A tryptophan sits amid the helices of the target site, with a second tryptophan one turn away and leucines and charged side chains nearby. The target is the flagellar protein FlgN from Planctomycetaceae, possibly a single domain of it, and the binder is an 86-residue minibinder with three helices. The structures and binding effects described here may be believable, but all are computed and none is measured.

Target sequence: MRTTDGRQRLGALIESFHDLQERLQTLLDAKWAALVGSRLEEADALLPREESLVRQLQAKAAEREDFLRAEKLRGSRGESLLDLAREWGEDELISLAEEARRQAGELQQFSWRMWILTQRGIRHLDLVVDAVARGGLQAPTYDGPAGSGNVVRTQSALLDVSL

Starting binder: MSKEEVKKIAKIRVFLLADLAQQYELLAFFFKTFGDDDDDEEEKEKILEPLKKMKEEIIKLAKEIKEEDEDGKDEVDEILEFVREA

Backbone model:
């Protein structure tokens, strides 16, 4: 691969990661809003698109690994696309790679929050099912004050209205 | 609970499993792509241990759903295949 071709491919890879990650961020924002709003059918409808984006990211990561290996055989010391952009002095690509890396970090943290939210939803659903099976939701305790004394419903907006 | 409420709850459980699997896949991808291979072995293990536990939790919940929800088995198997590919 010639150096000019390598610079063009480096740019295409960085741009592809940036584009896929922006699309994933937009989709995750929509899924989060649906989950918080208890619009579970909307959230469910987004999952095939999320699957497709994750698979595209995985495929692009494989292309990245092949590219990095080839450039290492040519004597590059870069271990990442950002490293190569810096090694080659490609200022525009450095900026784009830095932005893509920052966005990946934001997506990672957002995914942790989504995992936590989903886990709480599962636990809350299990508590609701157990309470109904024991009559707890249908037979409120007398020693509780009037109002929202349902202990199961106080933990997660995910299970609120649409259940 | 009525049969309709039981069926609705079962579908929500399958959806929540799928959402867990998606977040596991995404986190696994980010650790693979975001991490440098020059991290020491101890640092890599601290990142990988939570992922292993997440995968184990997904598999455990999938088994529970399949035991209780005959209609959901095929979808659960698709979700498990997605997780195994990660």
């Amino acid at each position: 691969m010639r150096t000019t071709d390598g610079r063009q491919r480096l740019g295409a890879l960085i741009e592809s990661f940036h584009d896929l990650q922006e699309r994933l961020q937009t989709l995750l924002d929509a899924k989060w809003a649906a989950l918080v709003g208890s619009r579970l059918e909307e959230a469910d409808a987004l999952l095939p698109r999320e699957e497709s984006l994750v698979r595209q990211l995985q495929a692009k990561a494989a292309e990245r690994e092949d590219f990095l290996r080839a450039e290492k055989l040519r004597g590059s010391r870069g271990e990442s696309l950002l490293d190569l952009a810096r090694e080659w002095g490609e200022d525009e690509l450095i900026s784009l790679a830095e932005e893509a890396r920052r966005q990946a970090g934001e997506l990672q943290q957002f995914s942790w929050r989504m995992w936590i939210l989903t886990q709480r939803g599962i636990r809350h659903l299990d508590l609701v099912v157990d309470a109904v099976a024991r009559g707890g939701l249908q037979a409120p305790t007398y020693d509780g004050p009037a109002g929202s004394g349902n202990v199961v419903r106080t933990q997660s907006a995910l299970l609120d209205v649409s259940l | 609970m009525s049969k309709e409420e039981v069926k609705k709850i079962a579908k929500i459980r399958v959806f929540l499993l799928a959402d867990l699997a998606q977040q596991y896949e995404l986190l696994a991808f980010f650790f693979k792509t975001f991490g440098d291979d020059d991290d020491d072995e101890e640092e890599k293990e601290k990142i990988l241990e939570p992922l292993k536990k997440m995968k184990e939790e997904i598999i455990k919940l999938a088994k529970e759903i399949k035991e209780e929800d005959e209609d959901g088995k095929d979808e659960v198997d698709e979700i498990l295949e997605f997780v195994r590919e990660a």

Each mutant is built on the running best and compared with it, beginning with the starting binder.

## Position 16

Problem: The binder's Leu16, in the first helix, rests on the target's Thr118 and Ile122. What follows from changing leucine 16 to serine?

Solution: The substitution is predicted to be harmless, and the running best stands. Serine still reaches Ile122, and the binder's Phe15 picks up the target's Leu40. A large hydrophobic side chain seems dispensable here.

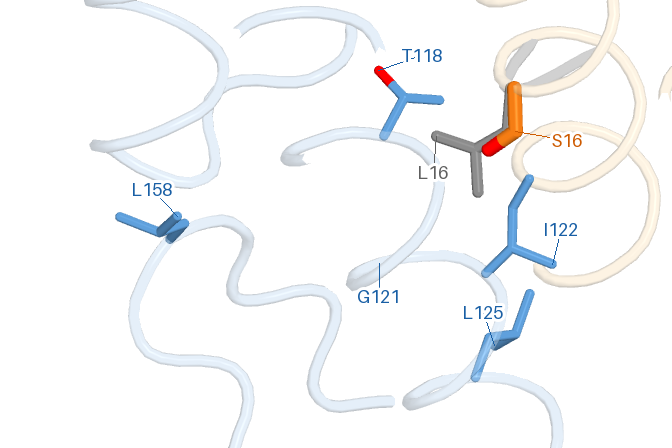
Leucine 16 to serine near the target's Thr118 and Ile122, with the old side chain gray, the new one orange and target residues blue. Dashes in these pictures mark polar contacts in a single prediction; the text follows the consensus of the predictions, so the two can differ.

## Positions 25 and 58

Problem: This mutant changes glutamate 25 to alanine and isoleucine 58 to phenylalanine. Glu25, in the first helix, grazes the target's Val54 and Gln58, while Ile58, in the second, leans on its Trp115. How does the pair fare?

Solution: The modelled interaction gets much weaker, and the mutant is dropped. Ala25 has no lasting target contact, Phe58 only brushes Trp115, and the binder's Leu20 loses the target's Ile122. The ring may fit poorly and shift the helices, though neither substitution is tested alone.

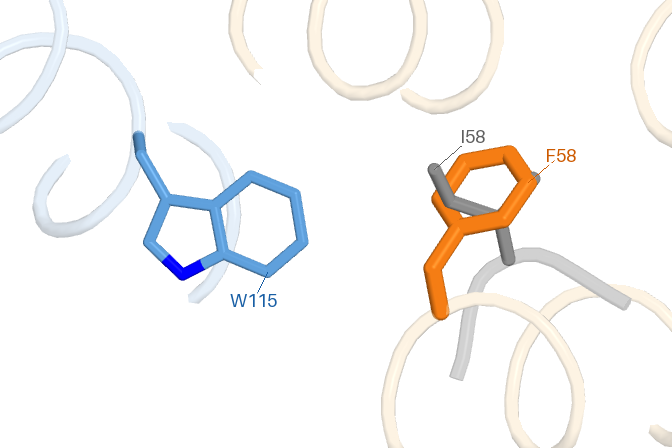
Isoleucine 58 to phenylalanine beside the target's Trp115.

## Position 50

Problem: Pro50, in the binder's second helix, scarcely reaches the target's Trp112. What is the effect of proline 50 to arginine?

Solution: It is predicted to improve binding, and this mutant becomes the running best. Arg50 lies against Trp112, and the binder's Asp37 now meets the target's Arg101. A long, positively charged side chain suits an aromatic face, and removing proline may also steady the helix.

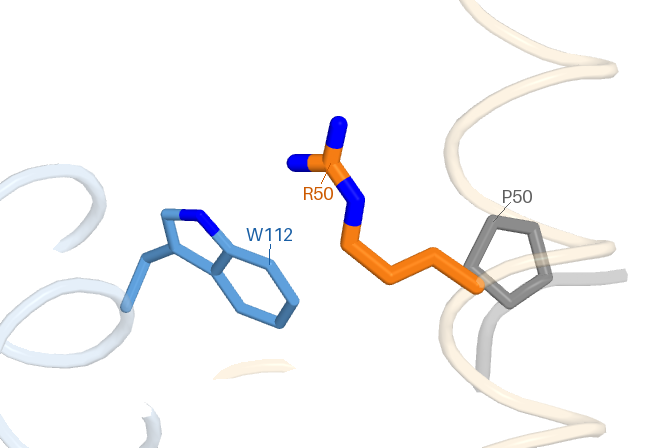
Proline 50 to arginine beside the target's Trp112.

## Positions 19 and 20

Problem: The binder's Asp19 forms a salt bridge with the target's Lys31 and a hydrogen bond with Thr118, close to the like-charged Glu50. Its neighbor Leu20 nestles among the target's Trp115, Thr118, Gln119 and Ile122. What comes of aspartate 19 to phenylalanine with leucine 20 to tryptophan?

Solution: The pair is predicted to be very harmful and is discarded. Trp20 keeps leucine's partners, but Phe19 gives up the polar bonds and settles against the target's Leu35 and Leu47, which the binder's Phe15 loses. Crowding by the added rings is a plausible cause.

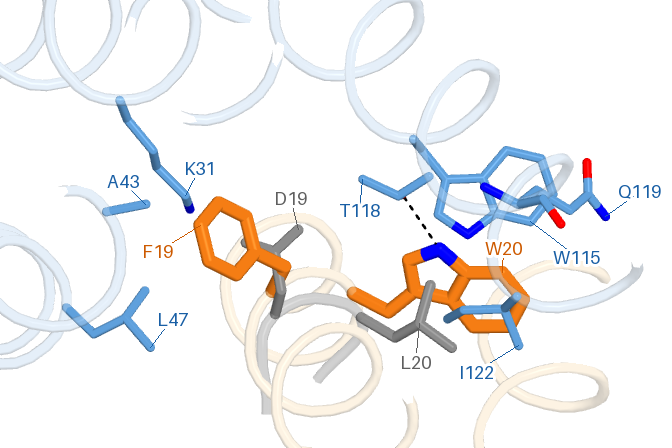
Aspartate 19 to phenylalanine and leucine 20 to tryptophan, among the target's Lys31, Leu47, Trp115 and Thr118.

## Position 34

Problem: Late in the first helix, the binder's Phe34 touches the target's Phe17. How does phenylalanine 34 to tryptophan compare?

Solution: Predicted binding is about the same, so Phe34 stays. Tryptophan adds the target's Ala100, Arg101 and Ala104 and hydrogen-bonds to Gln21. There seems to be room here, but the extra contacts bring no clear reward.

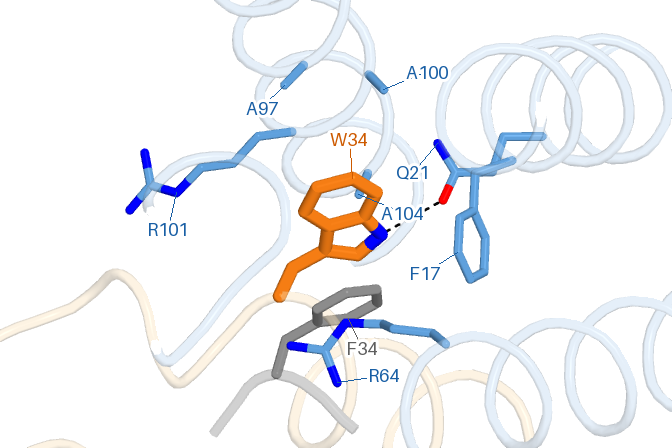
Phenylalanine 34 to tryptophan near the target's Phe17, Gln21, Arg101 and Ala104.

## Position 61

Problem: Leu61, in the binder's second helix, contacts the target's Ile122. What does leucine 61 to lysine do?

Solution: The substitution is predicted to be harmless but is not adopted. Lysine keeps Ile122 and forms a salt bridge with the target's Asp126. The binder's Glu64 also ends up near Asp126, and that repulsion may cancel the gain.

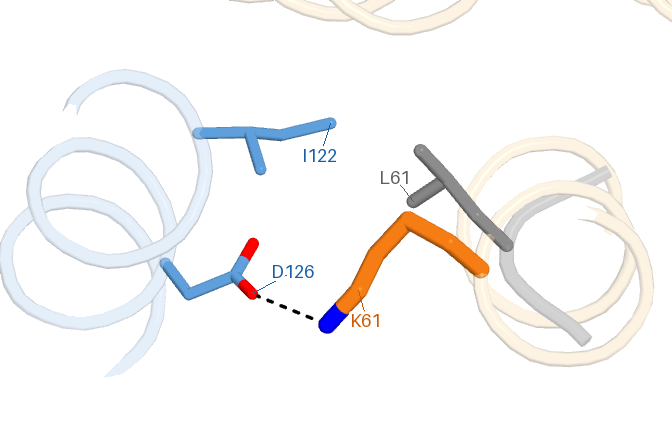
Leucine 61 to lysine beside the target's Ile122 and Asp126.

## Position 23

Problem: Midway along the first helix, the binder's Gln23 hydrogen-bonds to the target's Glu50 and Ser111 and lies against Met114 and Trp115. What happens with glutamine 23 to glycine?

Solution: The modelled interaction gets weaker, so Gln23 is retained. Glycine merely skims Ser111, and the binder's Leu27 slips off the target's Ser111 and Trp112. Lost packing and glycine's tendency to loosen a helix are likely reasons.

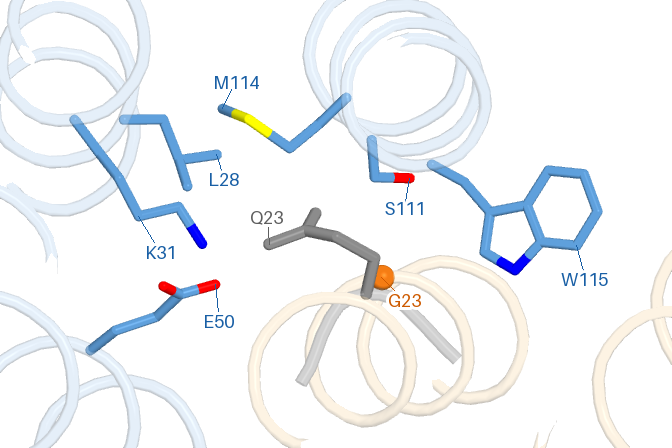
Glutamine 23 to glycine near the target's Glu50, Ser111, Met114 and Trp115.

## Positions 15 and 26

Problem: In the binder, Phe15 covers the target's Leu35, Ala43, Asp44 and Leu47, while Leu26 meets its Leu24 and Ser111. What results from phenylalanine 15 to leucine with leucine 26 to arginine?

Solution: The pair is predicted to impair binding severely and is set aside. Leu15 retains only Asp44. Arg26 gains a salt bridge with the target's Glu50, but carries its charge among the target's leucines and close to Lys31. Either the lost hydrophobic cover or the awkward charge could be responsible.

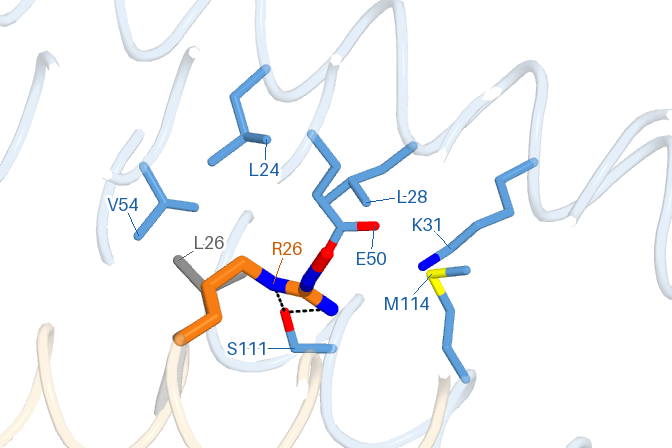
Leucine 26 to arginine near the target's Leu24, Leu28, Lys31 and Glu50.

## Position 5

Problem: Early in the first helix, the binder's Glu5 hardly meets Leu163, the target's last residue. Does glutamate 5 to histidine matter?

Solution: The modelled interaction is essentially unchanged, as is the running best. Histidine does rest on Leu163, but a chain end is often mobile and may offer little grip.

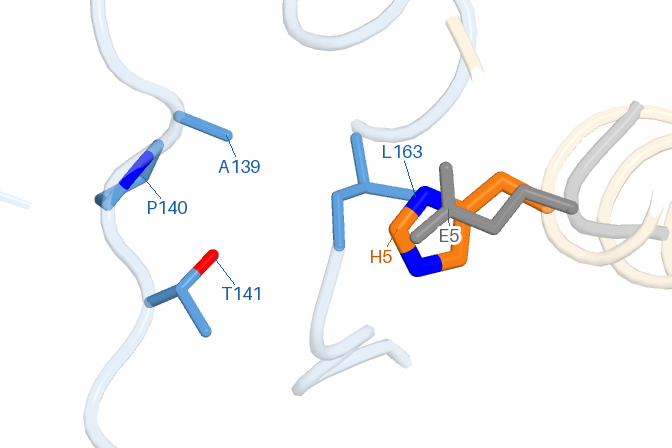
Glutamate 5 to histidine near the target's Pro140 and Leu163.

## Positions 9 and 26

Problem: The binder's Ile9 sits against the target's Leu125, Val129 and Leu163, and Leu26 against its Leu24 and Ser111. How does isoleucine 9 to serine with leucine 26 to phenylalanine turn out?

Solution: This mutant is predicted to be harmful and goes no further. Ser9 only grazes the hydrophobic patch. Phe26 adds the target's Leu107, but the binder's Phe30 loses it. The pair seems to surrender one contact area while merely trading another.

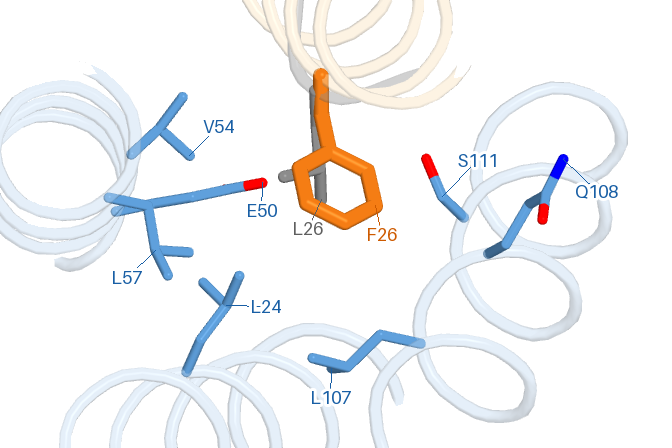
Leucine 26 to phenylalanine near the target's Leu24, Leu107 and Ser111.

## Positions 13 and 20

Problem: The binder's Arg13 touches the target's Leu125 and pairs with Asp126, while Leu20 occupies the patch from Trp115 to Ile122. What about arginine 13 to serine with leucine 20 to methionine?

Solution: The pair is predicted to be harmless, leaving the running best in place. Ser13 loses the salt bridge, which appears expendable. Met20 lets go of the target's Gln119 but holds Trp115, Thr118 and Ile122, so a flexible hydrophobic chain seems an adequate stand-in.

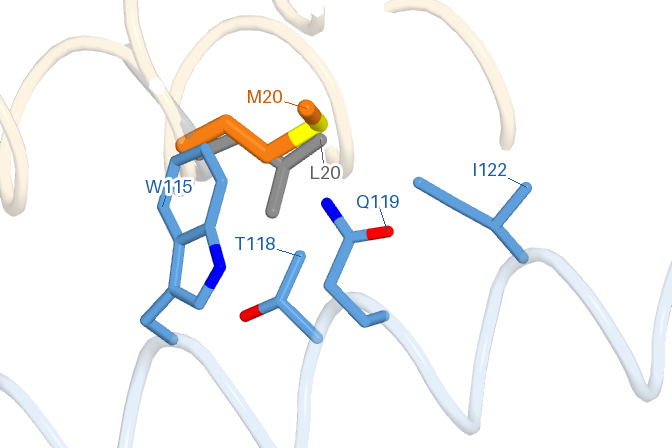
Leucine 20 to methionine among the target's Trp115, Thr118, Gln119 and Ile122.

## Positions 34 and 54

Problem: The binder's Phe34 contacts the target's Phe17, and Met54, in the second helix, spans its Trp112 and Trp115. What follows from phenylalanine 34 to methionine with methionine 54 to phenylalanine?

Solution: The modelled interaction gets far weaker, and neither substitution is kept. Met34 exchanges Phe17 for the target's Ala104, while Phe54 still touches both tryptophans. These contacts do not explain so large a loss, though a rigid ring at 54 might displace the first helix.

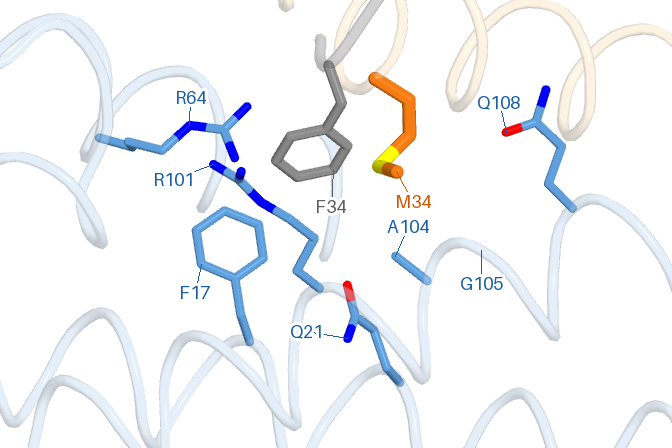
Phenylalanine 34 to methionine near the target's Phe17 and Ala104.

## Positions 23 and 27

Problem: The binder's Gln23 bonds to the target's Glu50 and Ser111 and touches Met114 and Trp115. A turn away, Leu27 lies on the target's Gln108, Ser111 and Trp112. How does glutamine 23 to alanine with leucine 27 to tyrosine fare?

Solution: The pair is predicted to be helpful, and both substitutions enter the running best. Ala23 sheds the hydrogen bonds but, unlike glycine, keeps Met114 and Trp115 and favors a helix. Tyr27 lies against Gln108 and Trp112, its backbone bonding to Ser111. The binder's Leu26 gains the target's Leu28 and Val54, suggesting a snugger fit, though the credit cannot be divided.

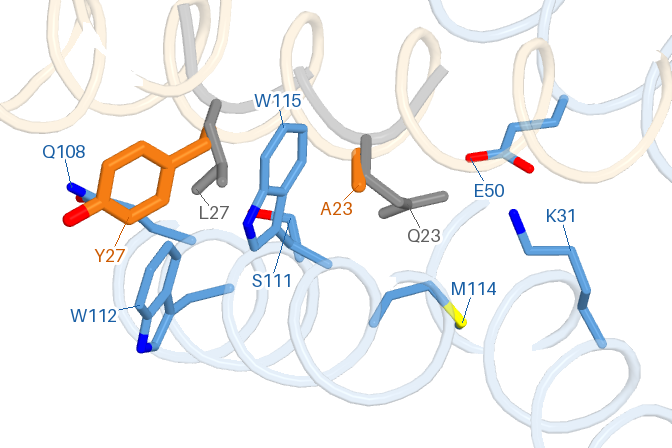
Glutamine 23 to alanine and leucine 27 to tyrosine, near the target's Ser111, Trp112, Met114 and Trp115.

## Positions 19 and 22

Problem: The binder's Asp19 bonds to the target's Lys31 and Thr118, and Gln22 lies along its Glu50 and Glu51. What is the effect of aspartate 19 to histidine with glutamine 22 to leucine?

Solution: Predicted binding hardly moves, and the pair is not carried forward. His19 hydrogen-bonds to the target's Lys31 and Asp44, Leu22 adds Leu47, and the binder's Phe15 loses some packing. A polar partner for Lys31 may suffice without a salt bridge.

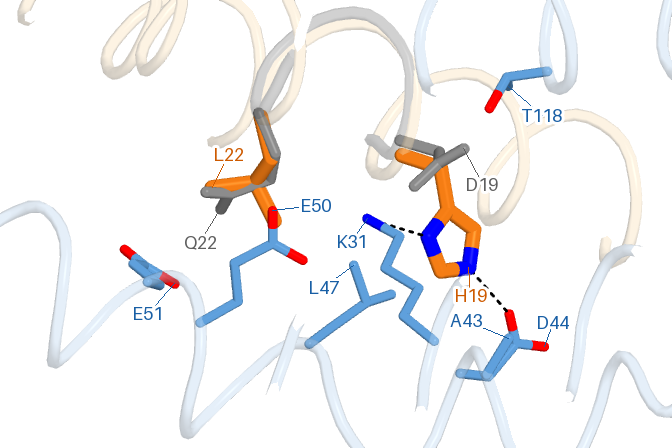
Aspartate 19 to histidine and glutamine 22 to leucine, near the target's Lys31, Asp44, Leu47 and Glu50.

## Position 54

Problem: The binder's Met54 lies across the target's Trp112 and Trp115. What does methionine 54 to valine do?

Solution: It is predicted to impair binding, so methionine remains. Valine keeps Trp115 but loses Trp112, the only contact to change. It is probably too short to span both rings, and its branched shape is less suited to a helix.

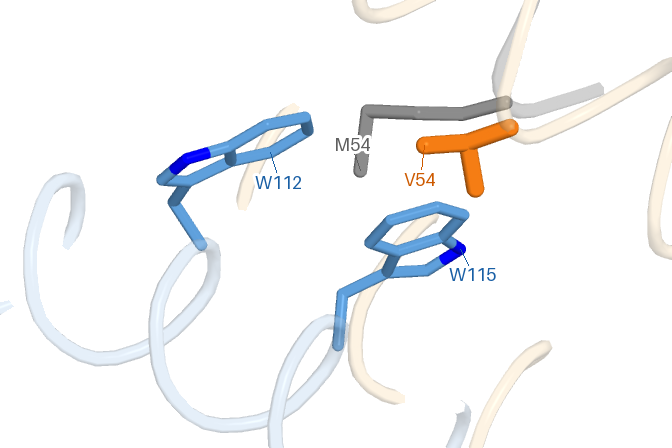
Methionine 54 to valine beside the target's Trp112 and Trp115.

## Position 39

Problem: Asp39, in a binder loop, has no persistent contact with the target. How does aspartate 39 to proline compare?

Solution: The substitution is predicted to be harmless, and the running best is unchanged. Proline also stays clear of the target, and the loop apparently accommodates its stiffness.

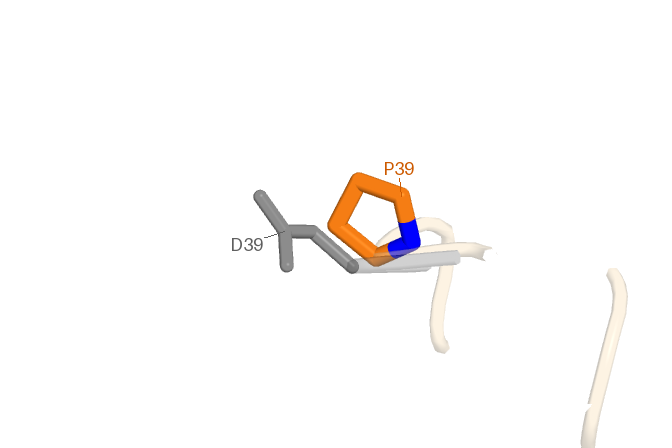
Aspartate 39 to proline, with no target residue near enough to draw.

## Positions 16 and 20

Problem: The binder's Leu16 and Leu20 share the target's Thr118 and Ile122, and Leu20 also reaches Trp115 and Gln119. What comes of leucine 16 to valine with leucine 20 to valine?

Solution: The modelled interaction gets weaker, and both leucines stay. Val16 keeps its partners, whereas Val20 loses Gln119 and Ile122. Since position 16 tolerates serine, the shortened reach at 20 is the likelier cause, though it is not isolated.

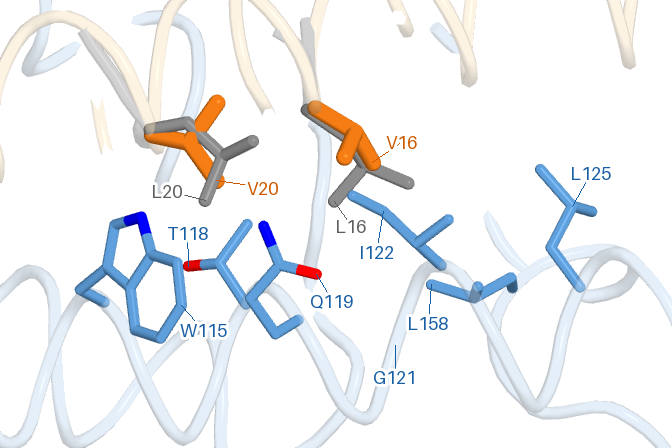
Leucine 16 to valine and leucine 20 to valine, near the target's Trp115, Thr118, Gln119 and Ile122.

## What the target wants

The best design overall carries proline 50 to arginine, glutamine 23 to alanine and leucine 27 to tyrosine. It is predicted to bind better than the starting binder, with a confidently modelled interface.

Final binder: MSKEEVKKIAKIRVFLLADLAQAYELYAFFFKTFGDDDDDEEEKEKILERLKKMKEEIIKLAKEIKEEDEDGKDEVDEILEFVREA

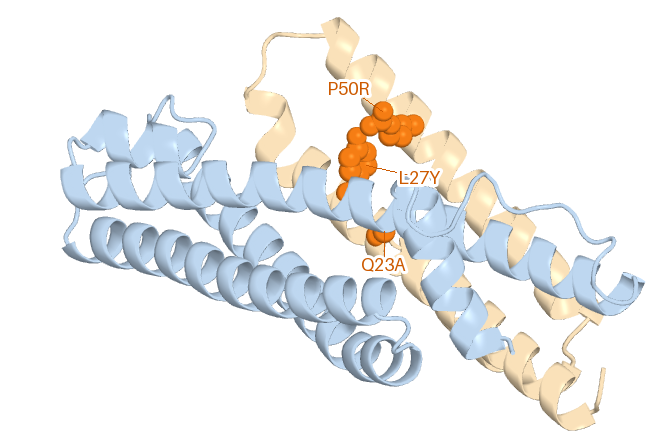
The whole final complex, with the target pale blue, the binder pale orange and the side chains that differ from the start as orange spheres.

The predictions favor close cover of the target's Trp112 and Trp115. The binder supplies it with arginine at 50, long and flexible methionine at 54, isoleucine at 58, and alanine at 23 paired with tyrosine at 27.

Along the first helix, they favor hydrophobic side chains that fit: Ile9 on the target's Leu125 and Val129, Phe15 on its Leu35 and Leu47, leucine or methionine at 20 reaching its Ile122, and Leu26 among its Leu24, Leu28 and Val54. A polar residue at 19 suits the target's Lys31, and position 34 accepts either phenylalanine or tryptophan. The binder's Phe29 and Phe30 also line the interface but are untested, while positions 5, 13, 16, 39 and 61 tolerate the substitutions tried.

The clearest things to avoid are glycine at 23 and valine at 54. On the weaker evidence of paired substitutions, the predictions also disfavor shrinking 9, 15 or 20, placing arginine at 26, and adding large rings at 26, 54, 58 or at 19 and 20 together.